Side-chain substitutions in an antibody Fv against a helix-turn-helix regulator

A lysine in a short loop between helices stood at the centre of the site, ringed by acidic and nonpolar side chains from the antibody. It belonged to the target, a helix-turn-helix transcriptional regulator from Enterobacterales. All structures and changes in binding described here came from computation, not from measurement.

Target sequence: MSIDYAKKLLLIRKSEKLTQQEFADLTGISLSTIKKYETGHQPAGASTMESVIQAEKFKKYAMWLTINETFESAGQISPPLSPDGQENKTSSQSERKIG

Starting Fv: VH: EVQLVESGGGLVQPGGSLRLSCAASGFTFSDYYMNWVRQAPGKGLEWVGEIRTKGHDYTTHYAESVKGRFTISRDDSKNSLYLQMNSLKTEDTAVYYCAREVILITKSGKLVFAWDPWGQGTTVTVSS VL: DIVMTQTPLSLSVTPGQPASISCKSSQSLDDDEEPVSLNWVLQKPGQSPQRLIYEDGIRFSGVPDRFSGSGSGTDFTLKISRVEAEDVGVYYCMQIDRVSTFGQGTKLEIK

Structure prediction before any mutation:
């Protein structure tokens, strides 16, 4: 299976509430490269992946990004998606404060 | 059931301090960003600040109107969010709400933020 | 900070008639492939705020289908196709970012 690394990098950036330019500044990846993999014009290559996991702010995602696992006691996390993070789950009734 | 309950509001003099609490239940508190919002009497909603998770080093962001005077913290072992309010002013008089920030993926694959649930609020009155 | 501007600030609607609330942001919410999210929130009289609609006009669970949201860029609209008595309250648009902001609110009343 080809893991969609472009999608995973996008999830990291957005969950951190970073603009594309801020992400570029923190990782050393060019803005052009970020725009290309986020729009699907280009896959996120190995050097792009390396740049993200080498950045101090994003080292915490290295395990999740590469092998889709976490180790929270060692500081390895995933983006904090809600357990009900899919659209249809957040639409569920009666269990929520909706008047 | 997912719940947030604020407490610690009261009457305090200008220049005083007060600490608000928000008790969370029904979800894994440590997984979520949290927010404080306030509403002055007869006024609209005003965002106060956000705190992120342990994995994000508990990073905080504040509205300019409270920066330097208010501090948001959390204790994940107690499922509790806090707002320490120092150097209080009369314009800080408001009902204070906590809200859980959820991160969702839409059917189109878009990542979005929303606040759900909100607490019931606790009232802070700053007057002589 | 992104300023959110709502119009009108007050609405008086006959039951069964439509209502429309506009929200404009001081910056495009689409510019950098959206690190920000637009939401609509309702505060009913004497209650805490509650969520209604988030991005792409998606209703939260339990929100009646007479509520719809639309818009992009800087211009967003909340519509109620047929206003009911239970819809009274103050409607806020908001954007969620590192610094989150609300519109001024639109008070909806039944006449």

Residues are numbered sequentially along each chain. Antibody residues carry the prefix VH or VL, and those without a prefix belong to the target.

In the starting model the central lysine, K17, formed salt bridges with VH E50 and VH E101 and lay against VH R52, VH F113, VL P35 and VL R98. The third hypervariable loop of VH, CDR-H3, also covered L11, K14 and S15 on the preceding helix and the loop from P80 to S82. Each design made one substitution in the running best and was ranked against it by predicted binding.

1. VL R98H, in CDR-L3, ranked lower than the starting Fv. The arginine had rested against K17, hydrogen-bonded to its backbone and formed a salt bridge with E22. The variant could not be placed reliably on the target, so its contacts were unknown. Histidine is shorter and mostly uncharged, which probably made it a poorer neighbour for E22.

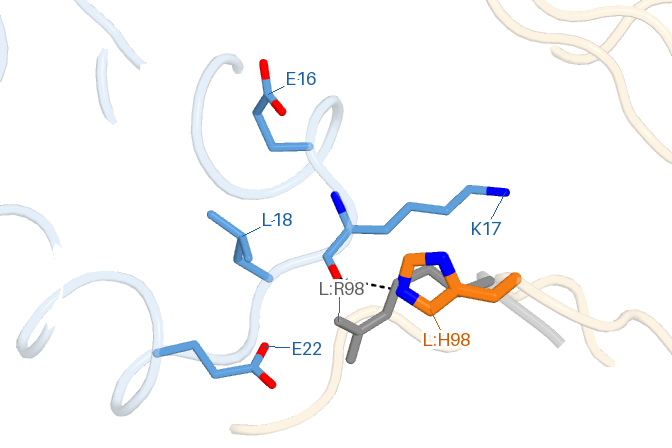
VL R98H beside target E16, K17, L18 and E22, with the old side chain in gray, the new one in orange and target residues in blue. In every panel, a dashed line is a polar contact in that particular model; the text counts only contacts that most of the models share.

2. With VH Y33W, in CDR-H1, the design ranked far lower. The tyrosine had hydrogen-bonded to the backbone of S15 while lying against P80, linking the helix and the loop. No dependable model of the new complex emerged, but tryptophan lacks the hydroxyl and may have been too broad for the space.

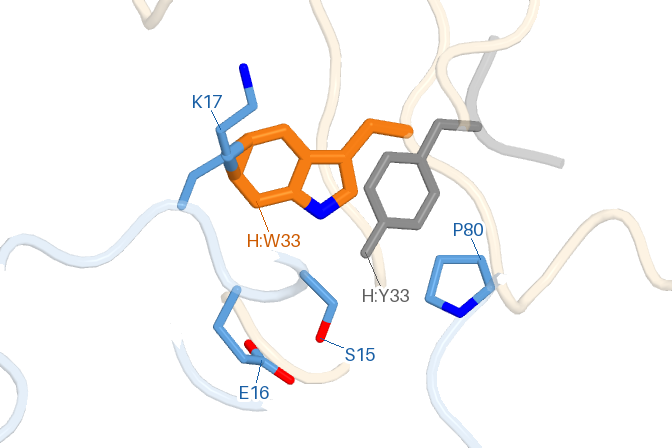
VH Y33W with target S15, E16, K17 and P80.

3. VH Y33R also ranked far lower, leaving the starting Fv as the running best. Again the binding geometry was uncertain. Arginine can donate hydrogen bonds but offers P80 no aromatic ring. Together with design 2, this suggested that the position favored tyrosine's particular combination of ring size and hydroxyl.

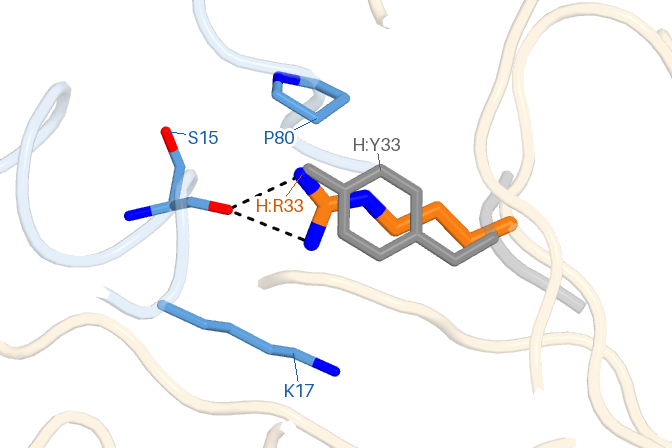
VH Y33R near target S15, K17 and P80.

4. VL D97G, in CDR-L3, ranked higher and was carried forward. Both residues hydrogen-bonded to K17 through their own backbone, so that contact did not explain the gain. The Fv shifted on the target, and glycine's flexibility or the removal of a charge may have let the loop settle more comfortably.

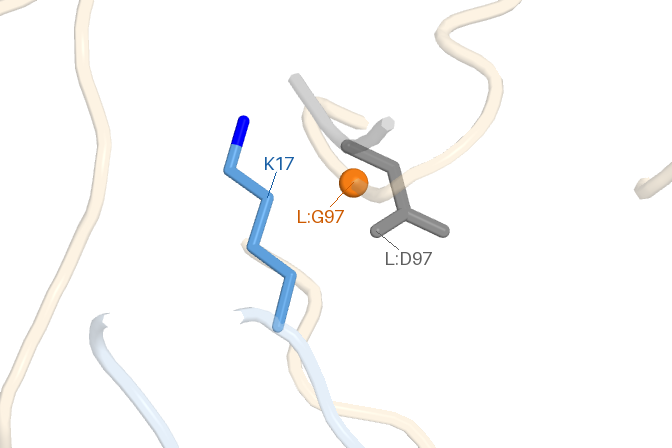
VL D97G next to target K17.

5. VL R98K left the rank about the same and was not kept. Where arginine had lain against K17 and paired with E22, lysine only grazed them in a shifted complex. Since lysine was tolerated and histidine had ranked lower, a positive charge here may have mattered more than a precisely formed salt bridge.

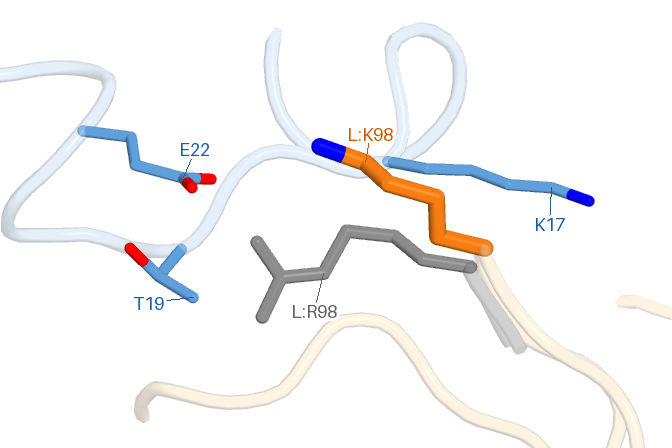
VL R98K with target K17, T19 and E22.

6. The CDR-L1 substitution VL P35G ranked lower. Proline had fitted against K14, K17, L18 and T19, whereas glycine made only glancing contact with R13, K17 and L18. The Fv moved and VH L111 reached L10, but this apparently did not make up for the surface and stiffness lost with the proline ring.

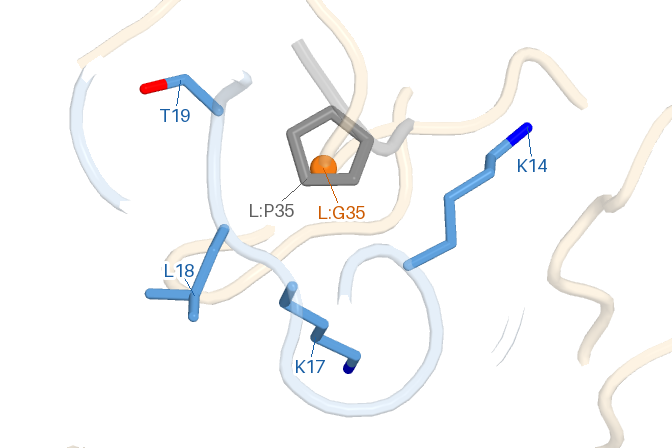
VL P35G alongside target K14, K17, L18 and T19.

7. VL S61G, in CDR-L2, ranked about level with the running best, which stayed in place. Serine had only brushed N88 and K89, and glycine made no lasting contact. Although the Fv shifted and VH L111 again met L10, this peripheral position seemed to contribute little.

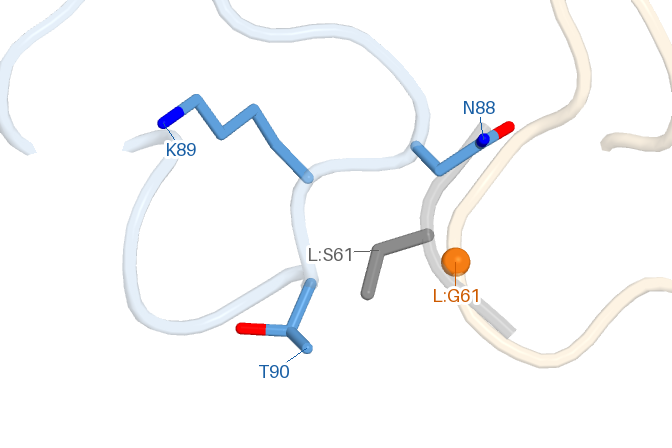
VL S61G near target N88, K89 and T90.

8. VH L104Y, in CDR-H3, ranked higher and became the running best. Leucine had scarcely reached S82, E95 and R96, while tyrosine lay against S82, D84 and G85. Its broad ring and polar tip plausibly suited this polar surface better. The complex also rearranged: VL D32 replaced VL D31 as the salt-bridge partner of K14, the backbone of VL E33 bonded to R13, and VL R98 lost its packing against K17. The gain therefore need not have been wholly local.

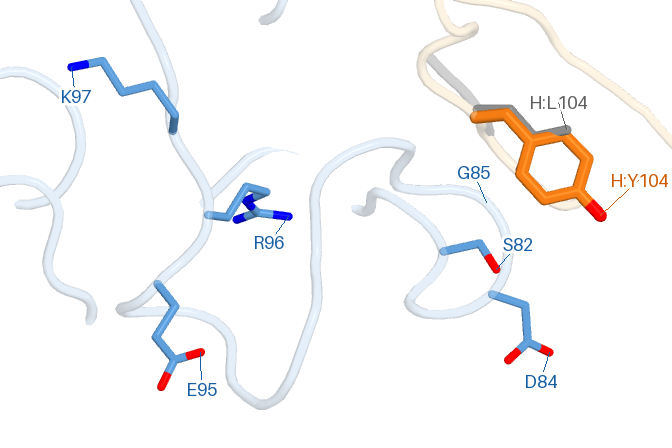
VH L104Y among target S82, D84, G85, E95, R96 and K97.

9. VH L111I, in the same loop, ranked higher still and was retained. Leucine had covered L11, K14 and S15; isoleucine covered L10, L11 and K14. VH F113 gained contact with K14, while the links from VL D32 to K14 and from VL E33 to R13 disappeared. Because the two residues are isomers, shape was the likely cause, with branching at the β-carbon perhaps fitting the helix face better.

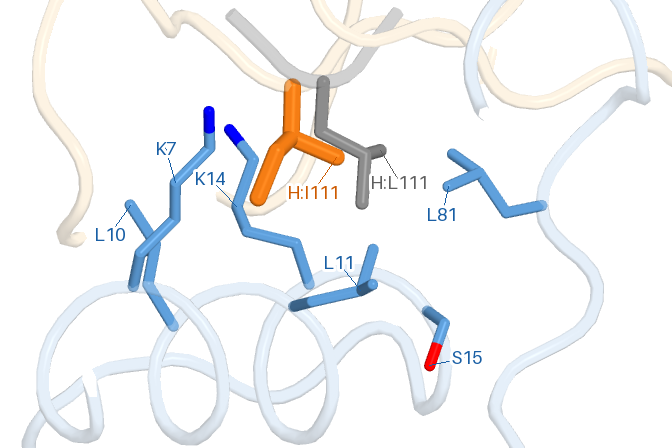
VH L111I with target K7, L10, L11, K14, S15 and L81.

10. VH I103N, also in CDR-H3, ranked far lower. Isoleucine had nestled against S15, P80 and L81, with its backbone hydrogen-bonded to that of S82. Asparagine exchanged all of this for a hydrogen bond to the S15 backbone. As the Fv shifted, VL E33 regained R13, but VH R52 lost its bond to the E16 backbone and VH H56 its bond to Y61. The nonpolar side chain had probably anchored the loop and helped to align neighbouring contacts.

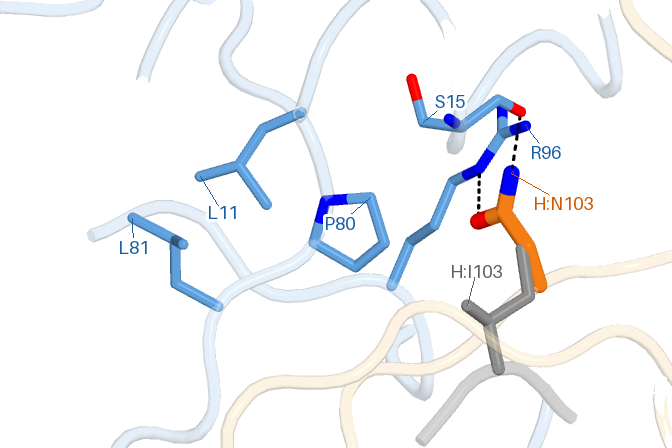
VH I103N amid target L11, S15, P80, L81 and R96.

11. The rank hardly moved with VH H56Y, in CDR-H2, and histidine stayed. It had hydrogen-bonded to E16 and Y61 and touched P80. Tyrosine bonded to S15 and Y61 and lay against E16, Y61, I77 and P80. Either polar ring appeared adequate, and the wider contact brought no clear predicted benefit.

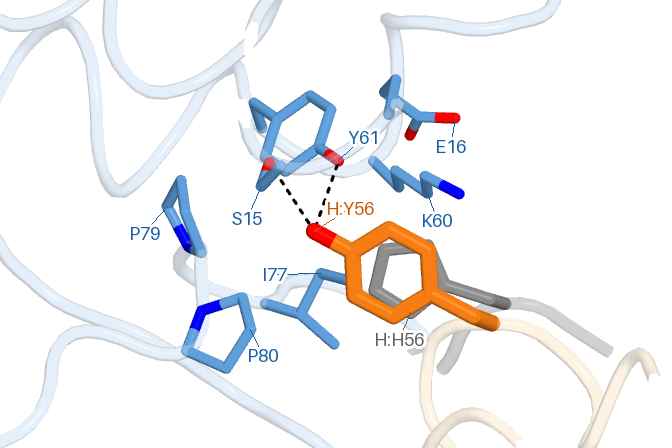
VH H56Y with target S15, E16, Y61, I77 and P80.

12. VH I111D ranked lower than the running best. Aspartate still touched L11 and made a backbone hydrogen bond to K14, but lost isoleucine's packing against L10 and K14. Elsewhere, VH Y32 bonded to the L81 backbone and VH I103 reached L11. These additions probably could not repay the cost of stripping water from a carboxylate beside the target's leucines.

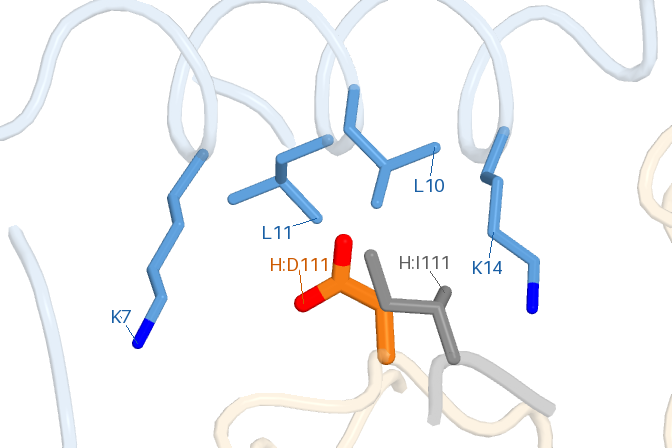
VH I111D facing target K7, L10, L11 and K14.

13. VH V102G, in CDR-H3, ranked about the same and was set aside. Valine had rested on S82, which glycine hardly reached. VH Y32 took up contact with S82, the backbone of VH G55 bonded to K60, and VH D31 no longer sat near the like-charged E72, although VH I103 lost L81. These changes may have roughly cancelled.

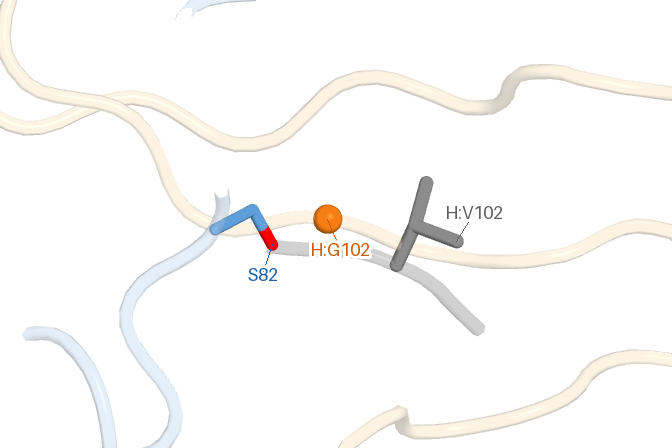
VH V102G beside target S82.

14. VH I105N, further along CDR-H3, gave no appreciable change in rank and was not adopted. A hydrogen bond to K7 replaced the packing against L81, and VH I103 also lost contact with L81. The same chemical exchange had been costly in design 10, which suggested that VH position 105 was less central and could use a polar partner instead.

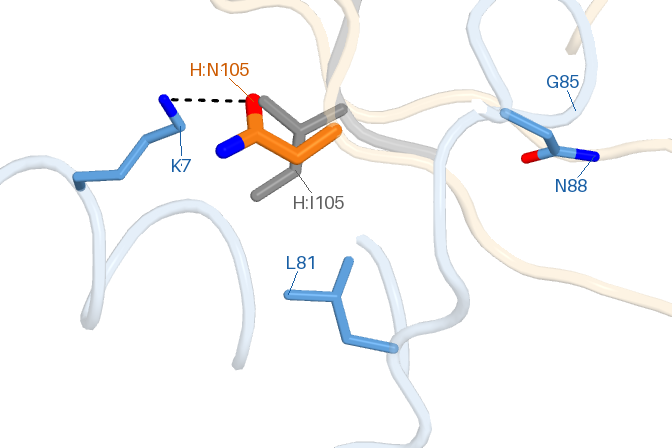
VH I105N near target K7, L81, G85 and N88.

15. VH I111V ranked roughly equal to the running best, so isoleucine remained. Both side chains lay against L10, L11 and K14. Valine is smaller but likewise nonpolar and β-branched, supporting the inference that this shape suited the helix better than leucine or aspartate did.

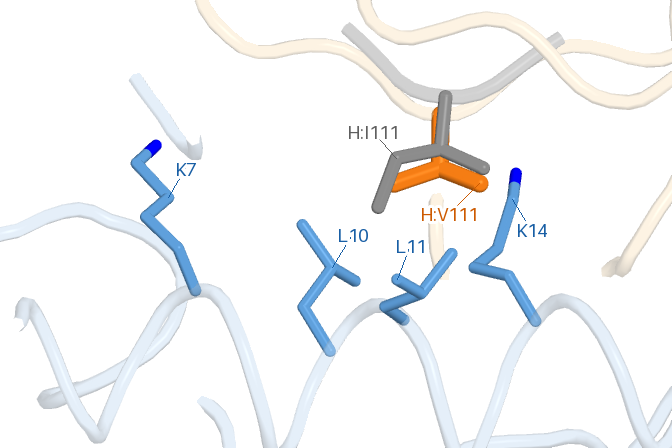
VH I111V with target K7, L10, L11 and K14.

16. The design carrying VH E101Q, in CDR-H3, ranked far lower. The salt bridge with K17 became a hydrogen bond from a neutral amide, and VH Y32 gained contact with S82. Glutamine is nearly the same size as glutamate, so the drop pointed to the negative charge. That charge may have been especially useful because the positive VH R52 also lay close to K17.

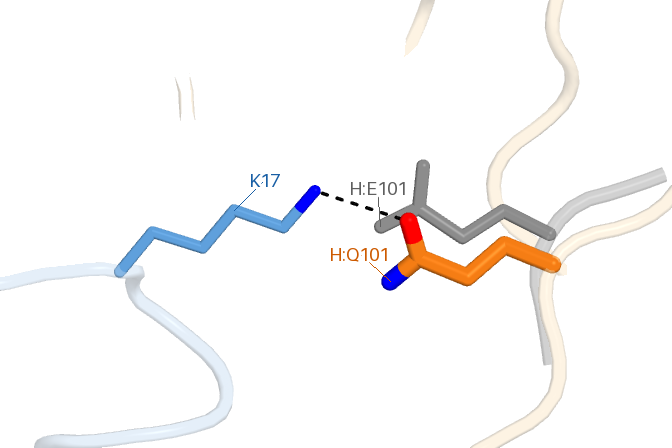
VH E101Q opposite target K17.

17. VH F113H, also in CDR-H3, ranked about level, and the running best was unchanged. Phenylalanine had lain against K14 and K17; histidine lay against S15 and K17 and hydrogen-bonded to the K14 backbone. VH R52 gained a salt bridge with E16, while VH Y33 lost contact with K17. Either flat ring seemed able to flank the lysine.

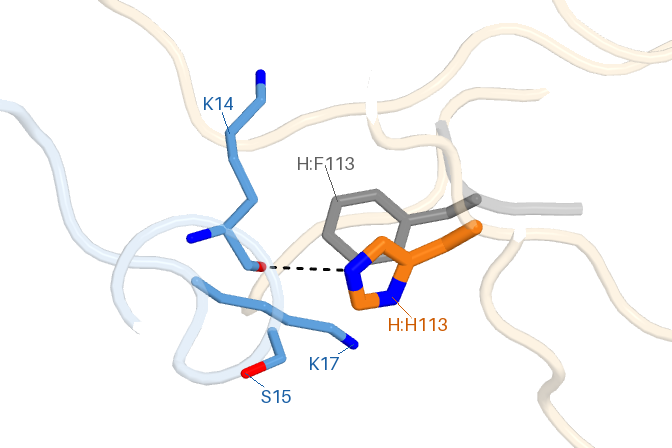
VH F113H alongside target K14, S15 and K17.

The best design overall was design 9, which combined VL D97G, VH L104Y and VH L111I. It ranked far higher than the starting Fv, and its interface was predicted with confidence.

Final Fv: VH: EVQLVESGGGLVQPGGSLRLSCAASGFTFSDYYMNWVRQAPGKGLEWVGEIRTKGHDYTTHYAESVKGRFTISRDDSKNSLYLQMNSLKTEDTAVYYCAREVIYITKSGKIVFAWDPWGQGTTVTVSS VL: DIVMTQTPLSLSVTPGQPASISCKSSQSLDDDEEPVSLNWVLQKPGQSPQRLIYEDGIRFSGVPDRFSGSGSGTDFTLKISRVEAEDVGVYYCMQIGRVSTFGQGTKLEIK

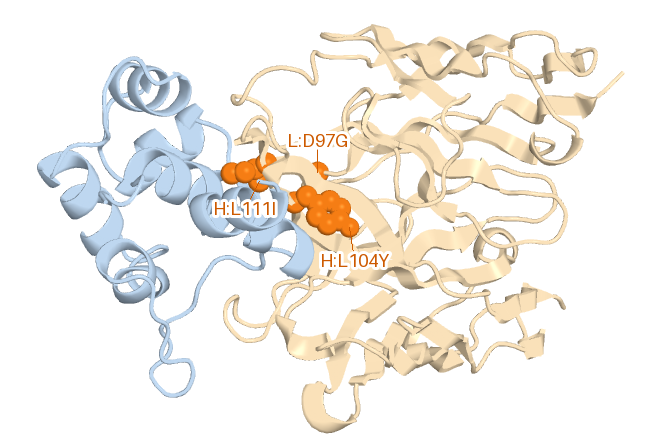
The whole final complex, with the target in pale blue, the Fv in pale orange and the side chains that differ from the start as orange spheres.

For this target, the predictions favored a binder built around K17. VH E101 needed its negative charge, and VH E50, which was not varied, also paired with the lysine. Around them, the preferred residues were proline at VL 35, glycine over aspartate at VL 97, and arginine or lysine at VL 98. The surface formed by S15 and P80 to S82 called for tyrosine at VH 33 and nonpolar isoleucine at VH 103, with tyrosine preferred to leucine at VH 104. The helix face of L10, L11 and K14 favored a nonpolar, β-branched side chain at VH 111.

VH 56 and VH 113 each accepted another aromatic ring, and VH 102, VH 105 and VL 61 tolerated the substitutions tried. The predictions argued most strongly against neutralizing VH E101, putting a polar amide at VH 103, or replacing VH Y33 with tryptophan or arginine. They also disfavored aspartate at VH 111, glycine at VL 35 and histidine at VL 98.